The target is the ISL3 family transposase of Ligilactobacillus murinus, possibly a single domain of it.

Target sequence: MTSLNYTTNIIDSTVKSCLNYHDPHLIFDDEPYKDTLRGTKYLLFPATVYFLPQELADFRCYNCGFISFYRNGFTPMHLIKVPSVNSTYQTAIAARSARIRCRNCNSTQKAFS

Starting binder: QSEERAIKILLSFFRILIEDGLFTRKNEKIFDRFVEFLKKNGFEQFRAPLDDLEREIRKALEDEEEDEQ

Computed backbone of the complex, before any changes:
């Protein structure tokens, strides 16, 4: 499996410290941006959630219990709200999660904490 | 590269906070750690923007106490 938890992690660790969100599965993709969604002003940090290698070694298909998978893209974007650091913007992580597909039953599953 | 991207993420984050008057003392220690990392690891191409940002941070912290209501 590719693109797993990596040593840009000093920089990622600093971003995670600013946001008080310490998920090792998560890697930030791009610069934060402002957006207004349903009247709420957000400061959004685009990120991707991956599987850790050691998790995949022990991972079992939720549907059939099989132990072999291949990569299957990413979920749609979703928001992970974090404590706001100010009164103007709700701070959130705009995340997508890696998906894997069971080689036996073809069901898909996503990475999460 | 992913390291340069991560550096740009943090620069952009701090710049947004400063420009909108949202930088607080909570963020100052983290910014200092980030600057220290860049200097130690040879990312000298970011030195000038960091110096500019440090000056802006000092101003923002001085203004923060007027706006904390």
């Amino acid at each position: 499996m590719t693109s797993l938890n990596y040593t840009t992690n000093i920089i990622d660790s600093t971003v995670k410290s600013c946001l008080n969100y310490h998920d090792p599965h998560l890697i930030f993709d791009d610069e934060p941006y402002k957006d207004t969604l349903r009247g709420t002003k957000y400061l959004l940090f685009p990120a991707t959630v991956y599987f850790l290698p050691q998790e995949l070694a022990d991972f079992r298909c939720y549907n059939c219990g099989f132990i072999s998978f291949y990569r299957n893209g990413f979920t749609p974007m979703h928001l992970i709200k974090v404590p706001s650091v100010n009164s103007t913007y709700q701070t959130a992580i705009a995340a997508r999660s890696a998906r894997i597909r069971c080689r036996n039953c073809n069901s898909t599953q996503k990475a999460f904490s | 590269q992913s390291e340069e991207r991560a550096i740009k993420i943090l620069l952009s984050f701090f710049r947004i906070l400063i420009e909108d008057g949202l930088f607080t003392r909570k963020n100052e220690k983290i910014f200092d750690r980030f600057v220290e990392f860049l200097k130690k690891n040879g990312f000298e191409q970011f030195r000038a923007p960091l110096d500019d940002l440090e000056r802006e941070i000092r101003k923002a912290l001085e203004d923060e106490e007027e706006d904390e209501q």

All structures and binding effects described here are computed rather than measured, so however plausible, they remain predictions.

L17S, in the binder's first helix, reduces predicted binding relative to the starting design, which is the initial parent. The model cannot place either sequence reliably on the target, so there are no contacts to compare. Serine has less hydrophobic surface than leucine and is a poorer helix former, and either property could account for the loss. The parent keeps L17.

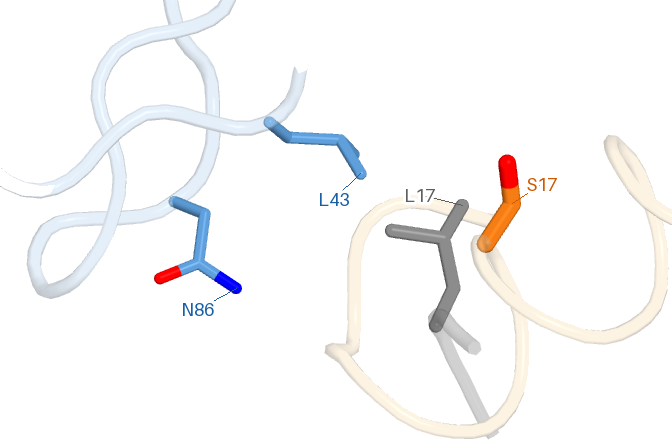
Binder replacement L17S near target L43 and N86, with the old side chain in gray, the new one in orange and target residues in blue. In every panel, a dashed line is a polar contact in that particular model; some don't hold up in repeat predictions, and the text doesn't count them.

With I9L, also in the first helix, the binder is less likely to bind, by the model. Its position on the target stays uncertain, so contacts offer no explanation. The replacement preserves size and hydrophobicity while moving the branch point, which suggests that side-chain shape matters here. I9 is retained.

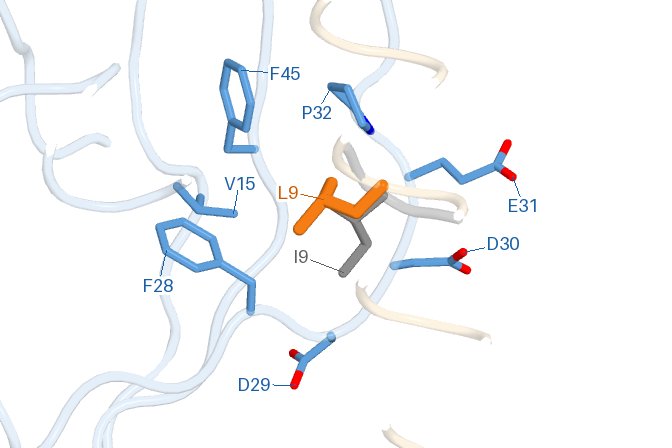
I9L on the binder, shown with target V15, F45 and the stretch from F28 to P32.

F13Y/L22Q changes the first helix and the loop after it, and predicted binding is essentially unchanged. Unlike the parent, this variant does settle into a defined position. Binder Y13 lies against target C18, L43 and F45, a hydrophobic patch suited to an aromatic ring, while binder Q22 rests on the polar target residue N86. Neither replacement can be credited alone for that placement, and the pair is not carried forward.

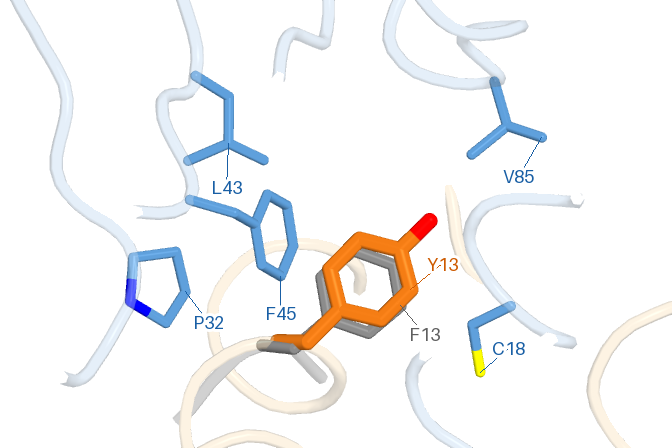
Binder F13Y among target C18, P32, L43, F45 and V85.

N27F/R33G, in the second helix, leaves predicted affinity about where it was. The variant gains an aromatic ring and trades a long, charged side chain for flexible glycine, but it docks no more convincingly than the parent. The replacements could each be neutral or could offset one another. Neither is kept.

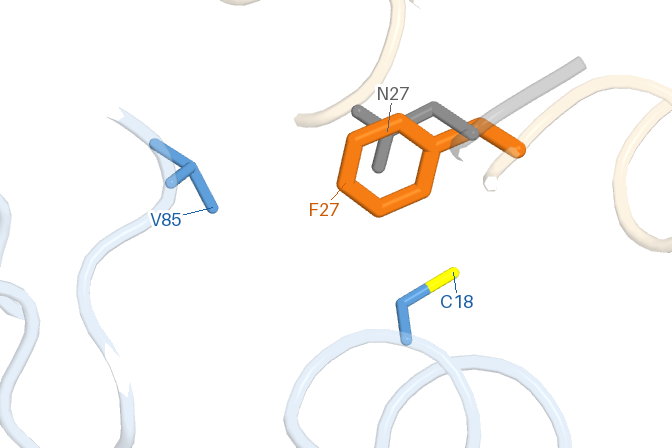
The binder's N27F replacement, drawn with target C18 and V85.

E3H/L22W is predicted to diminish binding. It removes a negative charge near the start of the binder's first helix and puts a bulky indole into the loop. With no dependable placement before or after, the loss cannot be traced to a contact or to one of the replacements. The starting design remains the parent.

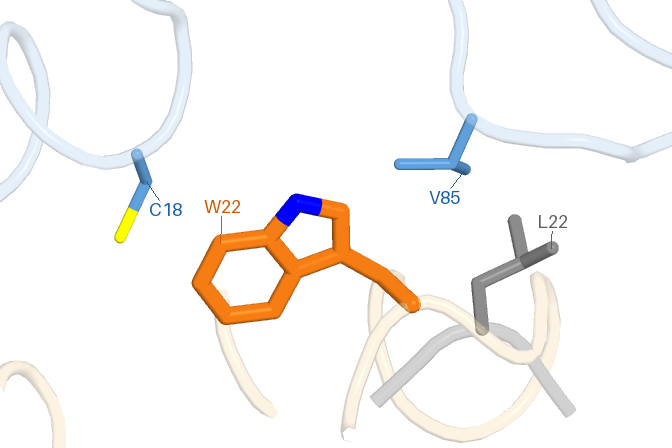
Binder L22W with target C18 and V85, the parent superimposed on the variant's pose.

For K8R/L22E, predicted binding is improved. The binder now takes up a well-defined position, which its parent lacked. Binder E22 sits against the target loop at N86 and S87, hydrogen bonding to both the backbone and the side chain of S87. A carboxylate can accept hydrogen bonds from backbone amides and hydroxyls, as leucine's side chain cannot. Binder R8, in the first helix, only grazes target E31. The contacts point to E22 as the likelier contributor, although no variant separates the two. K8R/L22E becomes the parent.

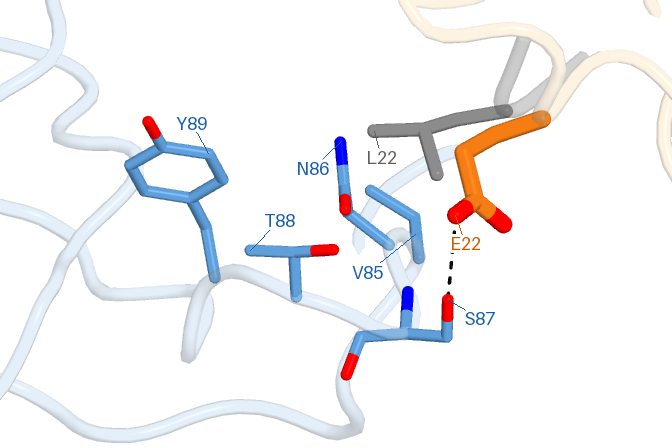
Binder L22E beside the target loop residues V85, N86, S87, T88 and Y89.

A6L, in the first helix, is predicted to boost binding greatly. Binder A6 reaches only target I11, whereas L6 spans I11, D12 and F28. New packing also appears elsewhere, between binder E3 and target I11 and between binder F14 and target C18. Leucine probably fills a largely hydrophobic space that a methyl group leaves open, helping the helix seat along its length. A6L is carried forward, making the parent A6L/K8R/L22E.

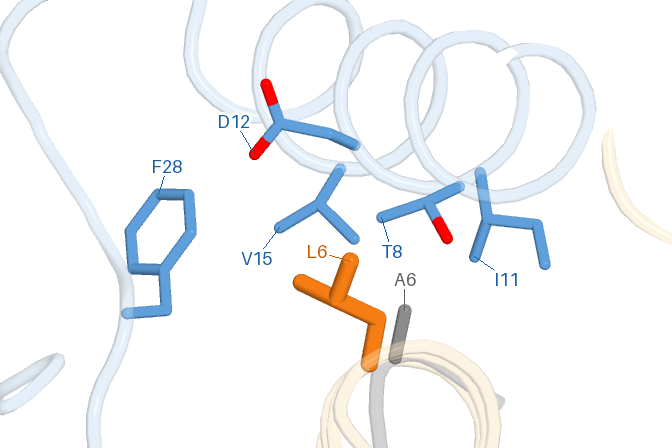
A6L on the binder, with target T8, I11, D12, V15 and F28.

S2R makes no appreciable difference to predicted affinity. At the beginning of the binder's first helix, S2 just brushes target T8, while R2 lies against T8 and forms a salt bridge with target D12. The charges are complementary, but an ion pair at a helix end may gain little once the costs of shedding water and ordering a flexible side chain are paid. The parent keeps S2.

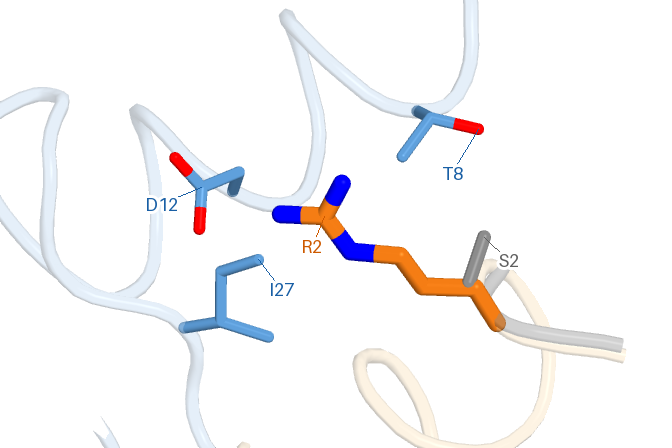
Binder S2R alongside target T8, D12 and I27.

The variant S2K/F14Y has lower predicted affinity than the parent. Binder K2 makes the same glancing contact with target T8 as serine does, and binder Y14 meets target C18 as phenylalanine does, so the contacts do not explain the drop. A tyrosine hydroxyl in nonpolar surroundings is one possible cost, but the lysine cannot be ruled out. Both replacements are set aside.

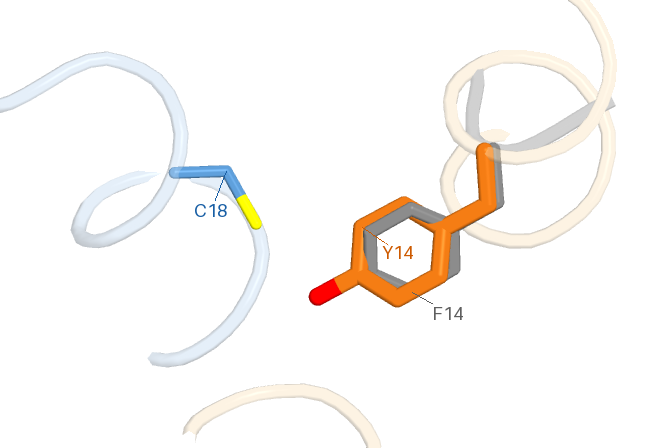
The binder's F14Y replacement next to target C18.

With K26R, in the second helix, the binder is about as likely to bind as the parent, by the model. Binder K26 has no consistent partner on the target, while R26 hydrogen bonds to the backbone of target S17. Binder R8 also gains packing against target E31, and binder S12 against target P32. The new hydrogen bond may do little more than replace one with water. The parent stays as it is.

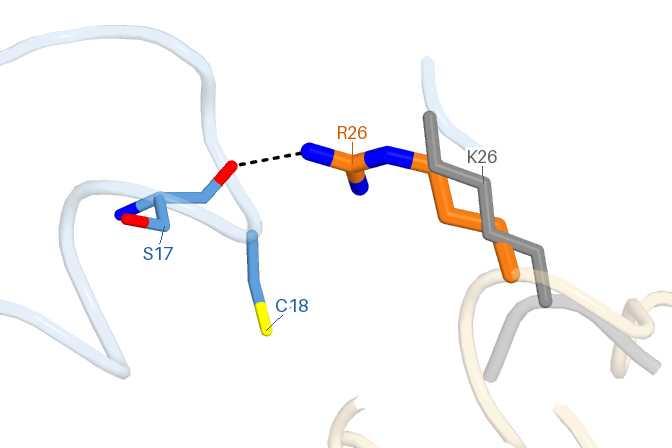
K26R on the binder, shown with target S17 and C18.

S12N, midway along the first helix, reduces predicted binding. Binder S12 rests on target E31, and the larger N12 touches P32 as well. Its neighbors change partners too: binder I9 leaves target F28 and picks up E31 and P32, and binder I16 loses P32. Asparagine may crowd this target loop, trading useful hydrophobic packing for less favorable contacts. S12 is retained.

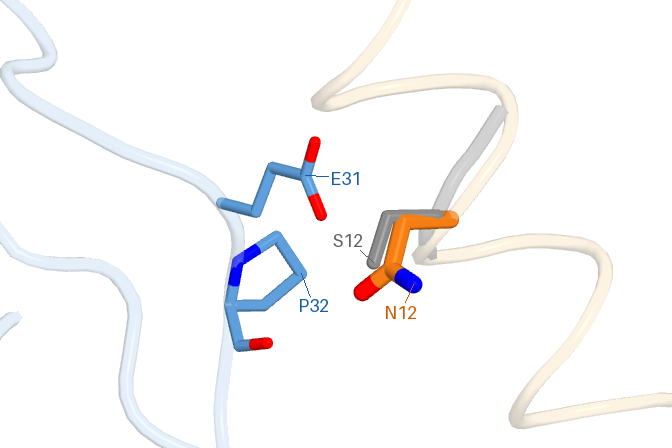
Binder S12N beside target E31 and P32.

F13L/I16P makes the binder far less likely to bind, by the model. In the parent, binder F13 nestles among target C18, L43, F45 and V85, and binder I16 covers target P32 and L43. The variant no longer has a reliable position on the target. Leucine offers less surface than the aromatic ring, and proline, which lacks a backbone amide hydrogen, tends to break a helix. Either or both could be responsible, and neither is kept.

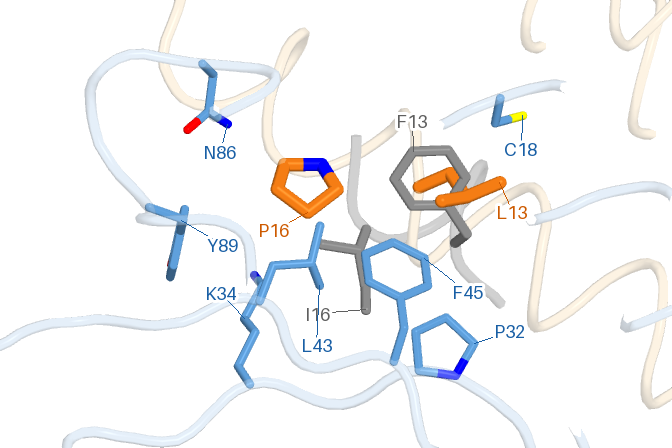
Binder F13L/I16P with target C18, P32, K34, L43, F45, N86 and Y89.

Predicted affinity is much lower with F34Y, in the second helix. Binder F34 leans on target I11. Y34 keeps that contact and adds target T14, while binder S12 gains target P32, so the contacts alone do not account for the loss. The only chemical difference is a hydroxyl, which may be buried here without a hydrogen-bonding partner. The parent keeps F34.

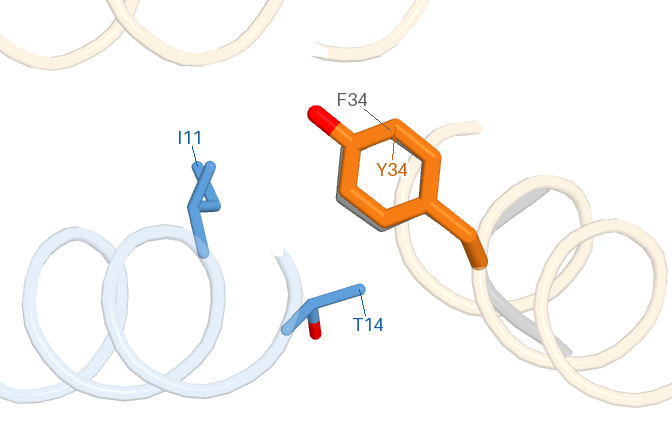
F34Y on the binder, near target I11 and T14.

E22H is predicted to diminish binding sharply. Binder E22 lies against target N86 and S87 and hydrogen bonds to S87, but with histidine in its place the model cannot settle on a placement for the binder. An imidazole probably cannot reproduce the charge and geometry of the carboxylate. Because this replacement comes alone, it shows that the residue at binder position 22 matters to the prediction. E22 stays.

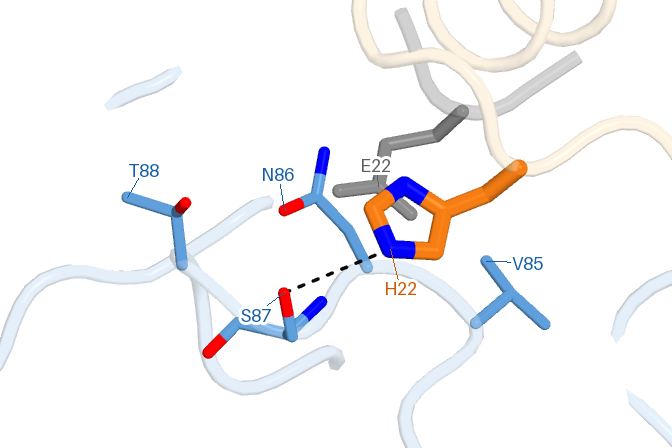
Binder E22H at the target loop formed by V85, N86, S87 and T88.

I16T/F37Y alters both the first and second helices, and predicted binding is greatly reduced. Binder T16 keeps target L43 but loses P32. Binder Y37 keeps target I10 and I11 but loses T7, which F37 reaches. Binder E3 also gives up its hydrogen bond to target T8 and its packing against T8 and I11. Both replacements bring a hydroxyl to a hydrophobic contact, which plausibly loosens the interface, though their shares cannot be separated. The variant is dropped.

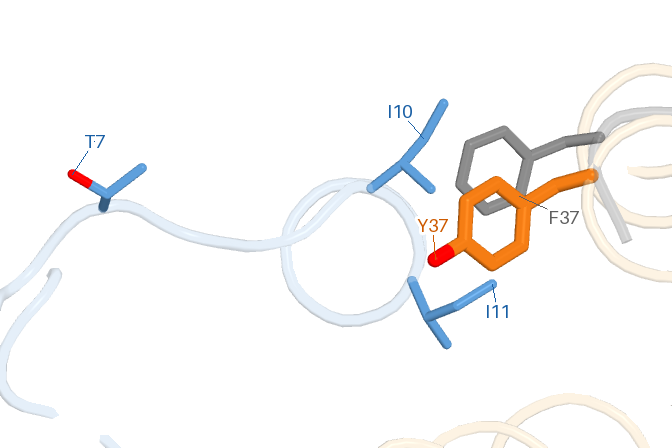
The binder's F37Y replacement with target T7, I10 and I11.

F37S gives far lower predicted affinity than the parent. Where binder F37 spreads across target T7, I10 and I11, S37 touches only I10, and binder E3 loses its hydrogen bond to target T8. A new salt bridge between binder R8 and target E31 does not make up the difference. Serine is probably too small and polar to cover this face of the target helix, and F37 is retained.

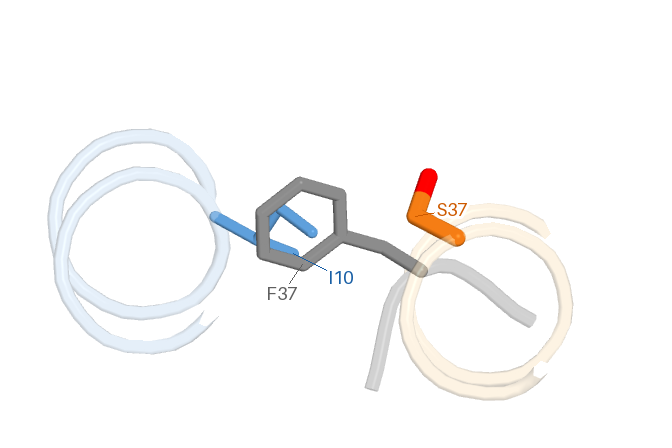
Binder F37S with target I10, the parent superimposed on the variant's pose.

The best design overall is A6L/K8R/L22E. By the model, it is far more likely to bind than the starting design, and its interface is predicted with confidence.

Final binder: QSEERLIRILLSFFRILIEDGEFTRKNEKIFDRFVEFLKKNGFEQFRAPLDDLEREIRKALEDEEEDEQ

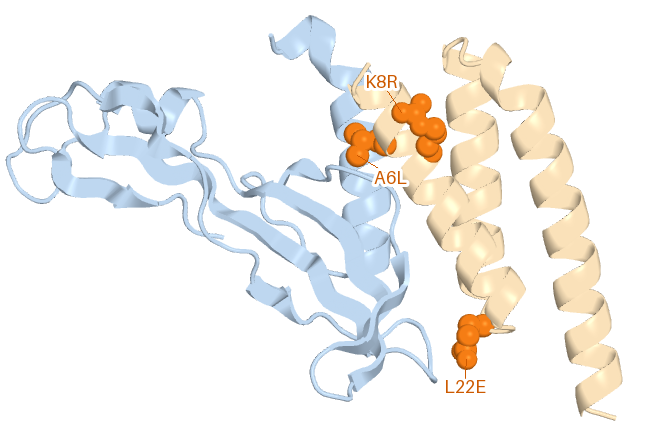
The whole final complex, with the target in pale blue, the binder in pale orange and the side chains of A6L/K8R/L22E as orange spheres.

Against this target, the predictions favor a binder that lays a continuous hydrophobic face on the target's helix and adjoining strands. On the binder's first helix, that means leucine rather than alanine at position 6, reaching target I11 and F28, and isoleucine at 9, against target F28 and F45. It also appears to mean an aromatic ring at 13, among target C18, L43, F45 and V85, and hydrophobic side chains at 16, against target P32 and L43, and at 17, against target V85. Binder I7, L10, F14 and I30 extend this face, though none is tested alone. On the second helix, phenylalanine is favored at both 34 and 37, around target I11.

Among polar contacts, the clearest preference is for glutamate at binder position 22, hydrogen bonded to target S87, and a small serine is preferred to asparagine at binder position 12. The modelled interface also links binder E3 to target T8, binder R5 to the backbone of target F28, and binder D20 to target K34 and N86, though their individual worth is unknown. Arginine at binder position 2 or 26 adds contacts without a predicted gain. The predictions argue against shrinking the hydrophobic anchors, adding hydroxyls to the second helix's phenylalanines (most clearly F34), exchanging E22 for histidine and, probably, placing proline within the first helix.